Researcher: The target is an aldose reductase-like protein from Curculionidae: MVVPNALLLGKYEFPVVGYGTWQSNNEEELEKALNAALETGYRHIDTAYIYNNEHIIGKVLQQWISSGKLKREELFITTKLPMQAIHEDRVEPFIKESLERLQLDYVDLYLIHFPICTKPREAYSKVPFEVDDTDHIAVWKKLEEQVDAGRTRTIGVSNFNIKQIDRIVKNSRIKPACLQVEIHVFLQQRELVEFAQKNGVVVVAYCPLANPGINKFYKKLGLP

The starting nanobody, numbered sequentially along its chain, is: EVQLVESGGGLVQTGGSLRLSCTASGSIELFNHMGWYRQVPGTQYELVAGIAINDIIGYEDSVKGRFTISRDNAKNTLYLQMNSLKPEDTGMYYCAGRLVYDPELSWGQGTQVTVSS

In silico complex, binder last:
Amino acid sequence: MVVPNALLLGKYEFPVVGYGTWQSNNEEELEKALNAALETGYRHIDTAYIYNNEHIIGKVLQQWISSGKLKREELFITTKLPMQAIHEDRVEPFIKESLERLQLDYVDLYLIHFPICTKPREAYSKVPFEVDDTDHIAVWKKLEEQVDAGRTRTIGVSNFNIKQIDRIVKNSRIKPACLQVEIHVFLQQRELVEFAQKNGVVVVAYCPLANPGINKFYKKLGLP
Amino acid sequence: EVQLVESGGGLVQTGGSLRLSCTASGSIELFNHMGWYRQVPGTQYELVAGIAINDIIGYEDSVKGRFTISRDNAKNTLYLQMNSLKPEDTGMYYCAGRLVYDPELSWGQGTQVTVSS
């Protein structure tokens, strides 16, 4: 496995990308924040299919690239395969859709977002997600095909445990480049990190909304 | 969206045990993490125990060795086994979790735990 230099710099996650999926006027705020981040010199952008903001990111990136302010190769773009696509038949269609939304020919890192597969959903469905069976090895082989096809430079996993990572490592041609995990102040796991590092898997941590100071949680509880 | 309903609270003597349950209206496999929070009177809410989608478990220092978090995916239920209870464990206990597709925590209504001397 070869981890691009931008991924090493990308150990700092862009909180801007996560913001766009939950704010009431997300598009305008995300555009402003992303432009500010690029002006500051950030070059790693982390998103996912389920954030529904890939098209916004694509719009901003095209403005920067077409104006000559930035070259595509200076960017490190991460996106993620959603739970509904964690099946061998759905990997390729979904990465193609993400690339179309992003207006890119390739991404630098493509992650399996969660280890849980869900059944396919119709657009705008209000039906709750339904968990389904999958074979991570079959899915991983399809991800390897996307590397071969040039749609992603590297592939990895997110929110996987040691057994799941070990199984992929032992049964893969292309080892996972990265393990992305959500870190809580209370849910640290040294063993997972050491295992990943021992196997050449770069660990990337992010702090989601649920990590903000304890006062945020108290405010939400006070609004029954 | 997904509702969380706690049960199992009550009055218990110092040194006693209780088992709290939190039943979800949907699959608990879809939570990136779930946990038990408590509000001790006059204090802020605190995370007592948590479990992540990748099976990482964490405990607040004062409950380590006494409390055990677990889940049963088939029953869509999260548990907190509380042993060797102390009066300072008294409080309202909430089940909460963050669905993988939701930036906000989902909260239950809470269940009262009272530990008498």

Modeller: No binder here has been made or tested; all structures and binding effects are predictions.

Researcher: What does N32Q do in the nanobody's CDR1?

Modeller: It is predicted to improve binding and becomes the running best. Asn32 hydrogen-bonds to the target's Glu182. Gln32 keeps that bond, adds one to Asn159 and packs against Phe114, probably because its amide reaches farther. The binder's Tyr101 also gains packing, though its His33 loses a hydrogen bond to the target's His184.

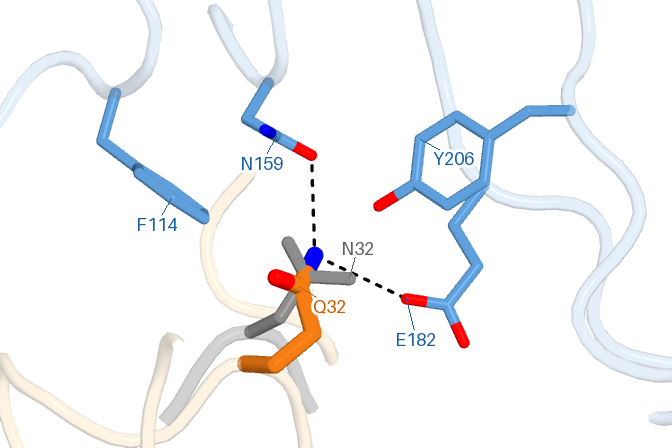
N32Q near the target's Phe114, Asn159 and Glu182, with the old side chain gray, the new orange and target residues blue. These views use one predicted model apiece and draw its polar contacts as dashes; the text follows the consensus of the predictions, so the two can differ.

Researcher: What about L30V in CDR1, A52Y and N54L in CDR2, and Y101F in CDR3?

Modeller: Predicted affinity falls. The shorter Val30 keeps the target's Phe129 but loses Met83 and Val131, while Phe101 loses Phe114 and Phe129. Tyr52 and Leu54 find new packing, but the pose shifts, and no single change can be blamed.

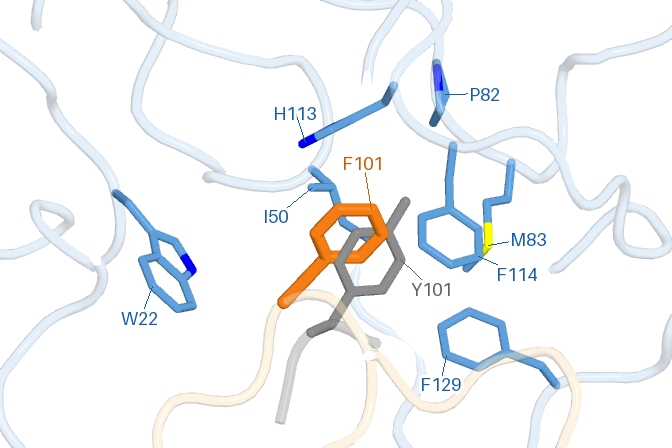
Y101F with the target's Ile50, Met83, His113, Phe114 and Phe129.

Researcher: And A52E and I57L in CDR2, with Y101E and L105F in CDR3?

Modeller: The calculation strongly disfavors them. Where Ala52 makes little contact, Glu52 puts a negative charge near the target's Glu182. Glu101 forms a salt bridge with the target's Arg121 but gives up Tyr101's packing on Met83, His113 and Phe114. Repulsion and lost packing plausibly outweigh the new bonds.

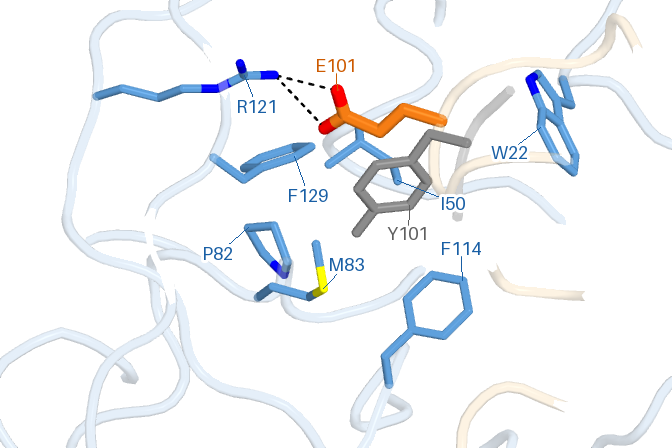
Y101E with the target's Ile50, Arg121 and Phe129.

Researcher: How do N54E and Y101P fare?

Modeller: They are predicted to impair binding severely. No reliable pose emerges, so the new contacts are unknown. Proline removes Tyr101's ring and constrains the backbone, while glutamate adds charge where Asn54 meets the target's Asn161; either might contribute.

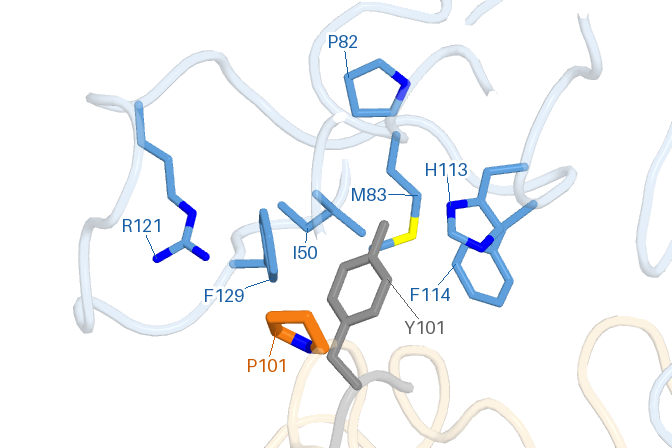
Y101P with the target's Ile50, Phe114 and Phe129.

Researcher: Suppose we combine E29L in CDR1, I56A in CDR2, and Y101F and P103E in CDR3.

Modeller: Predicted affinity is about level, so the running best stays. Leu29 and Glu103 settle against the target's Ile116 and Gln23 respectively, while Ala56 gives up most of isoleucine's packing on Leu187 and Gln189. Phe101 keeps most of tyrosine's contacts. Gains and losses may cancel.

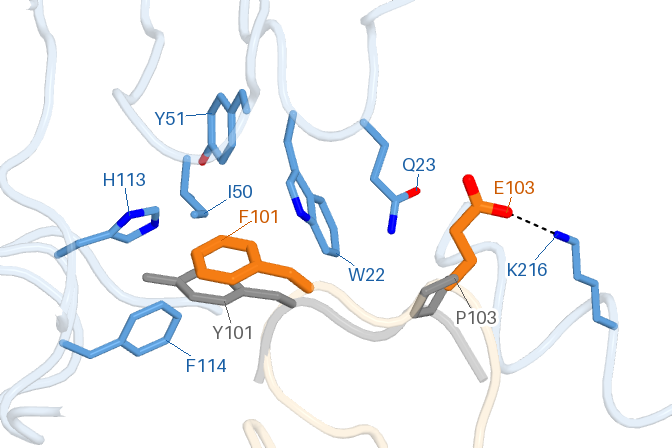
Y101F and P103E with the target's Gln23, Ile50, His113 and Phe114.

Researcher: What happens with N54W, I57F and Y59I in CDR2, plus Y101N?

Modeller: This set is far inferior by the score. Trp54 and Phe57 pack widely, both reaching the target's Leu187, but the small, polar Asn101 retains only Ile50. The binder's Gln32 also loses its hydrogen bonds to the target's Asn159 and Glu182. The added bulk apparently cannot compensate.

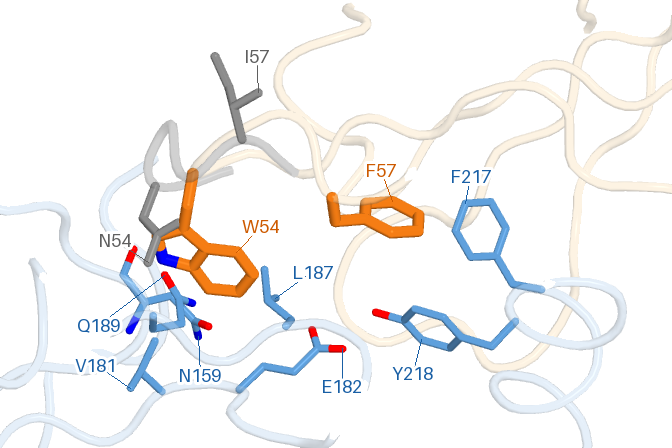
N54W and I57F with the target's Asn159, Glu182, Leu187 and Phe217.

Researcher: What of I57L with Y101L?

Modeller: The pair is predicted to boost binding and joins N32Q in the running best. Leu57, like isoleucine, only grazes the target. Leu101 keeps the target's Ile50, Phe114 and Phe129 while releasing Met83 and His113. Leucine suits such nonpolar neighbours, but the contacts don't explain the gain, and neither change is isolated.

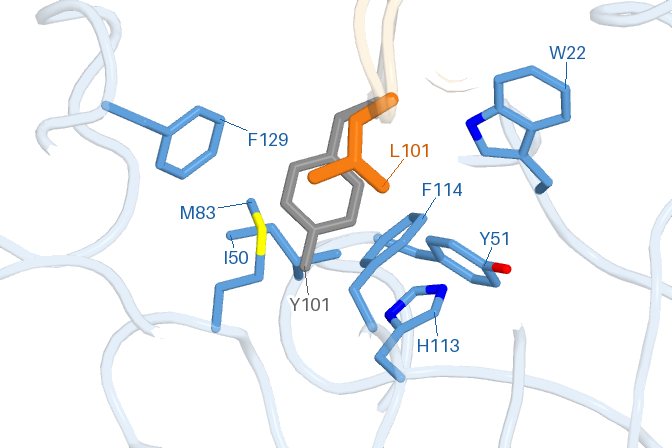
Y101L with the target's Ile50, Phe114 and Phe129.

Researcher: And S27H in CDR1 with G50Y in CDR2?

Modeller: The calculation disfavors them. Both replace residues with little contact: His27 packs on the target's Val131, and Tyr50 meets His184 and hydrogen-bonds to Gln188. However, the pose shifts, separating the binder's framework Leu47 from the target's Phe186, and its Ile56 from Leu187. The larger side chains may displace existing packing.

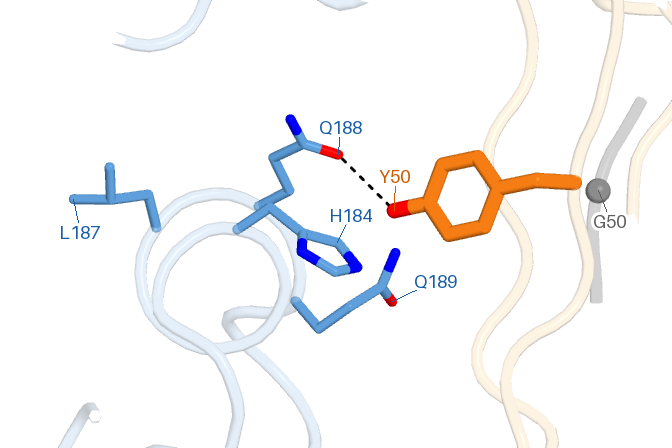
G50Y with the target's His184, Leu187 and Gln188.

Researcher: What does D55T do alone in CDR2?

Modeller: It is predicted to diminish binding. Asp55 hydrogen-bonds to the target's Asn161, whereas Thr55 rests against Gln189 instead. The pose moves, and the binder's Leu47 and Ile56 lose their packing. This suggests that the aspartate's bond helps position the loop.

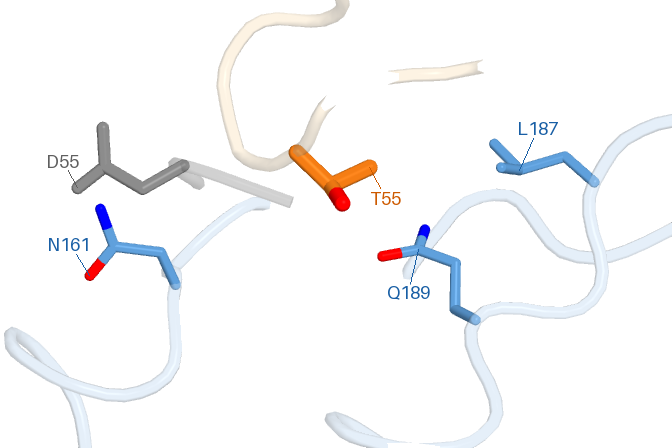
D55T with the target's Asn161, Leu187 and Gln189.

Researcher: And A52S alone?

Modeller: Predicted binding is essentially unchanged, and alanine stays. Either residue just brushes the target's Leu187, so the added hydroxyl seems to offer little.

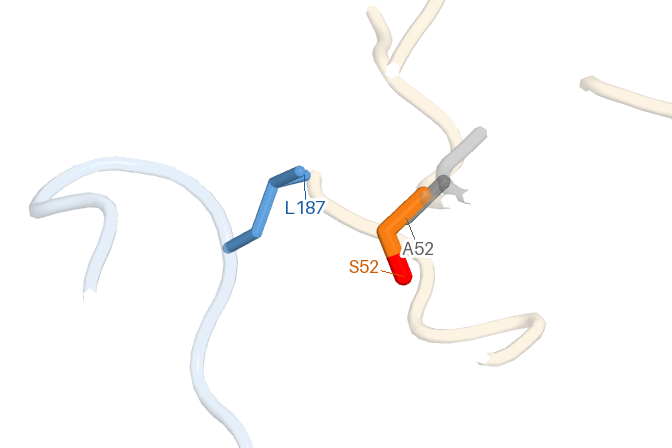
A52S beside the target's Leu187.

Researcher: How about Y59K with L105F?

Modeller: They roughly tie with the running best by the score and are not kept. Tyr59 hardly reaches the target, and Lys59 makes no lasting contact. Phe105 trades leucine's packing on the target's Leu221 for Ile214 and Phe217, perhaps an even exchange of hydrophobic surface.

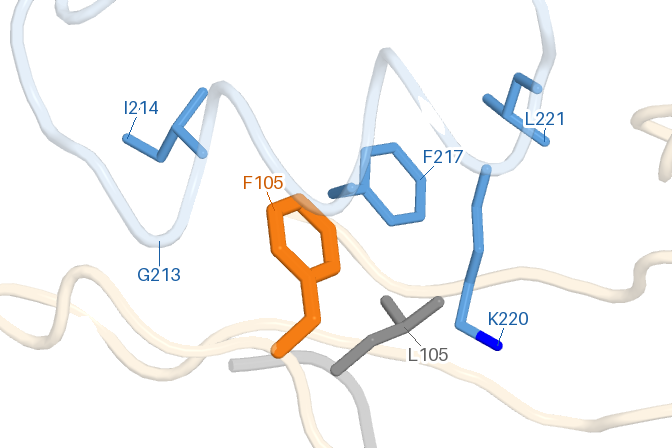
L105F with the target's Ile214, Phe217 and Leu221.

Researcher: What about A52F, N54W and L57F, with R98K in CDR3?

Modeller: Predicted affinity falls sharply. Lys98 remains positive but loses arginine's salt bridge to the target's Glu182. In a shifted pose, Trp54 sits on the target's Phe114 and Ile116, away from Asn161, and Phe52 meets Phe217. The binder's Gln32 also loses its bond to Asn159. Disruption of this polar network is a plausible cause.

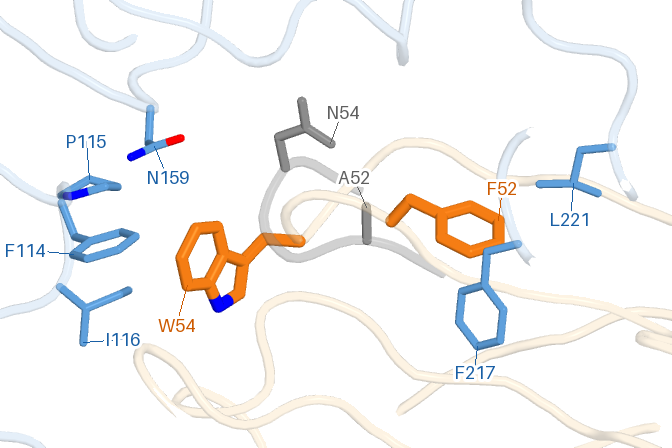
N54W and A52F with the target's Phe114, Ile116 and Phe217, the old binder laid onto the new pose.

Researcher: And I53V, D55S, L101R and L105M?

Modeller: Together they are strongly disfavored by the calculation. The pose is too uncertain to read. The changes remove Asp55, which bonds to the target's Asn161, and put a charge in place of the hydrophobic Leu101, but their separate effects are unknown.

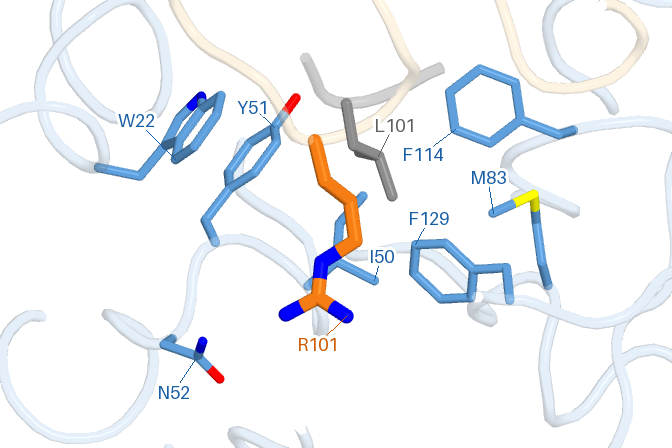
L101R with the target's Ile50, Phe114 and Phe129.

Researcher: What comes of E29I, L101W, P103I and E104Q?

Modeller: They are predicted to diminish binding greatly. Ile29 gains packing on the target's Ile116 and Val131, and Ile103 meets Trp22, but Gln104 loses glutamate's salt bridge to Lys220. The pose shifts, and Trp101 keeps only the target's Phe129, so it may be too bulky for leucine's place.

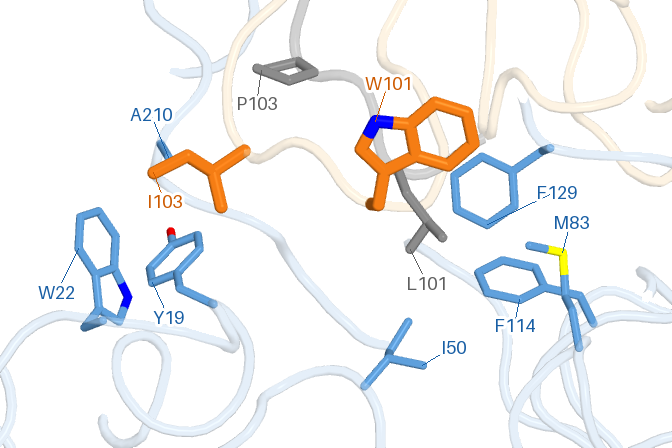
L101W and P103I with the target's Trp22, Ile50, Phe114 and Phe129.

Researcher: And E29Y with L101V?

Modeller: A large fall in affinity is predicted. Tyr29 packs on the target's Ile116 and Val131, but the binder's Leu30 loses Val131. Val101 holds only the target's Ile50, suggesting that it is too short to reach Phe114 and Phe129.

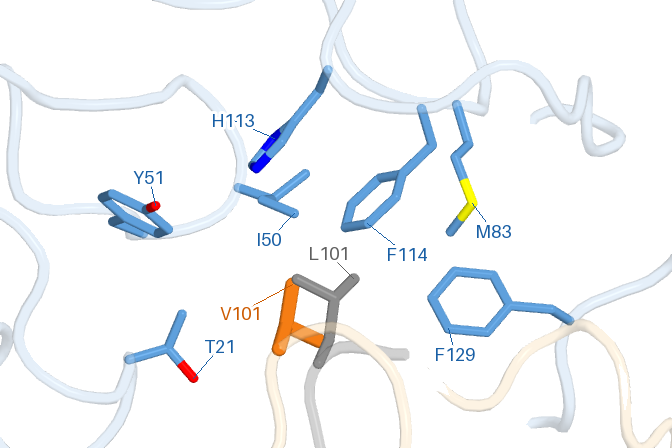
L101V with the target's Ile50, Phe114 and Phe129.

Researcher: What about N54D, D55E, R98F and L101G?

Modeller: This combination is much inferior by the score. No dependable pose is found. Phenylalanine cannot reproduce Arg98's salt bridge, glycine has no side chain to replace Leu101's packing, and both residues facing the target's Asn161 are altered. Any of these could matter.

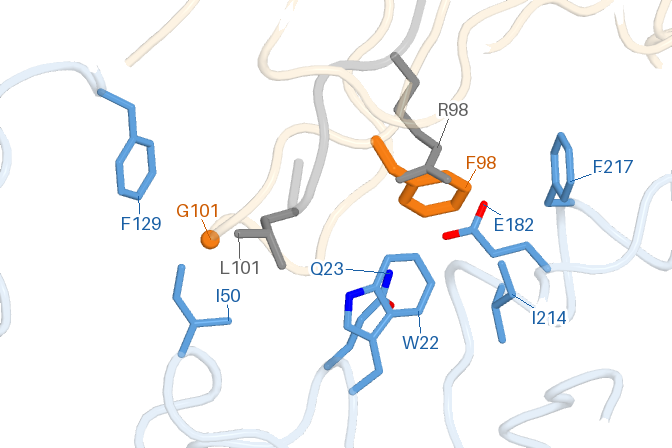
L101G and R98F with the target's Ile50, Phe129, Glu182 and Phe217.

Researcher: And E29L, I56A, P103E and E104R?

Modeller: Predicted affinity rises, and all four enter the running best. Leu29 packs on the target's Ile116, Ala56 keeps Gln189 but loses Leu187, and Glu103 meets Gln23 as proline does. Arg104 has no steady contact, giving up the salt bridge to Lys220. Meanwhile, the binder's Asn54 gains a hydrogen bond to the target's Gln189, and its Leu57 pairs backbone to backbone with Gln188. The smaller Ala56 may let CDR2 settle closer. Yet the first three changes are neutral alongside Y101F in an earlier background, so the credit remains uncertain.

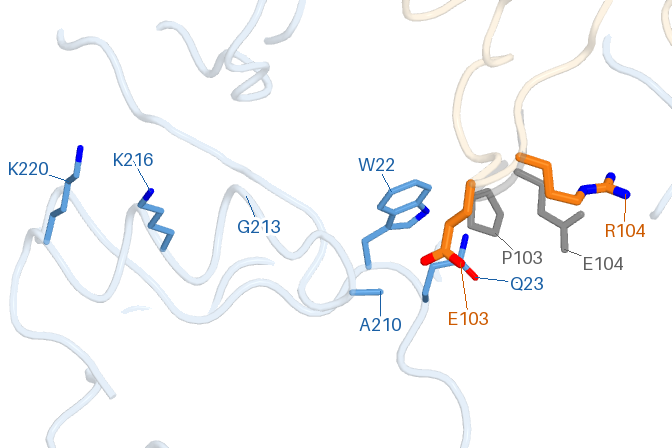
P103E and E104R with the target's Trp22, Gln23 and Lys220.

Researcher: Which design is best overall?

Modeller: This last one, carrying E29L, N32Q, I56A, I57L, Y101L, P103E and E104R. It is far superior to the start by the score, with a confidently modelled interface: EVQLVESGGGLVQTGGSLRLSCTASGSILLFQHMGWYRQVPGTQYELVAGIAINDALGYEDSVKGRFTISRDNAKNTLYLQMNSLKPEDTGMYYCAGRLVLDERLSWGQGTQVTVSS

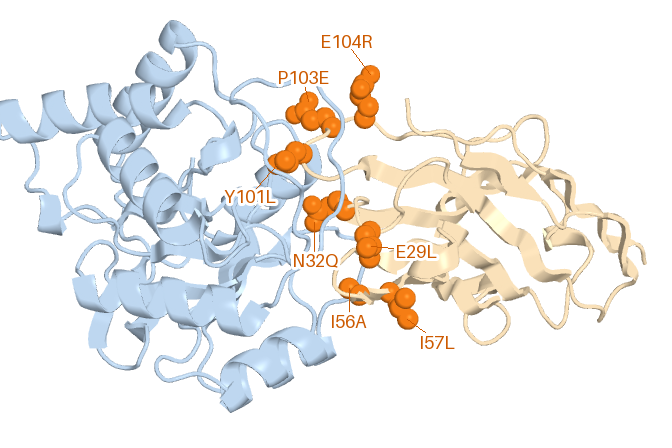
The final complex, with the target pale blue, the binder pale orange and side chains that differ from the start as orange spheres.

Researcher: What does this target want from a binder?

Modeller: The predictions favor a polar network beside a hydrophobic patch. The binder's Gln32 bonds to the target's Asn159 and Glu182, its Arg98 pairs with Glu182, and its Asp55 bonds to Asn161. Single changes support the choices at 32 and 55. The binder's Asn54 and the backbone of Leu57 add bonds to the target's Gln189 and Gln188.

On the hydrophobic side, the predictions favor leucine at binder position 101, against the target's Ile50, Phe114 and Phe129, with tyrosine or phenylalanine also workable. The binder's Leu29, Leu30 and Val100 extend that packing, and its Leu47 covers the target's Phe186.

The designs disfavored by the calculation suggest avoiding small, charged or very bulky residues at 101, large side chains at 50, 52 and 54, and negative charge near the target's Glu182. Those warnings come from combined changes, so each is tentative.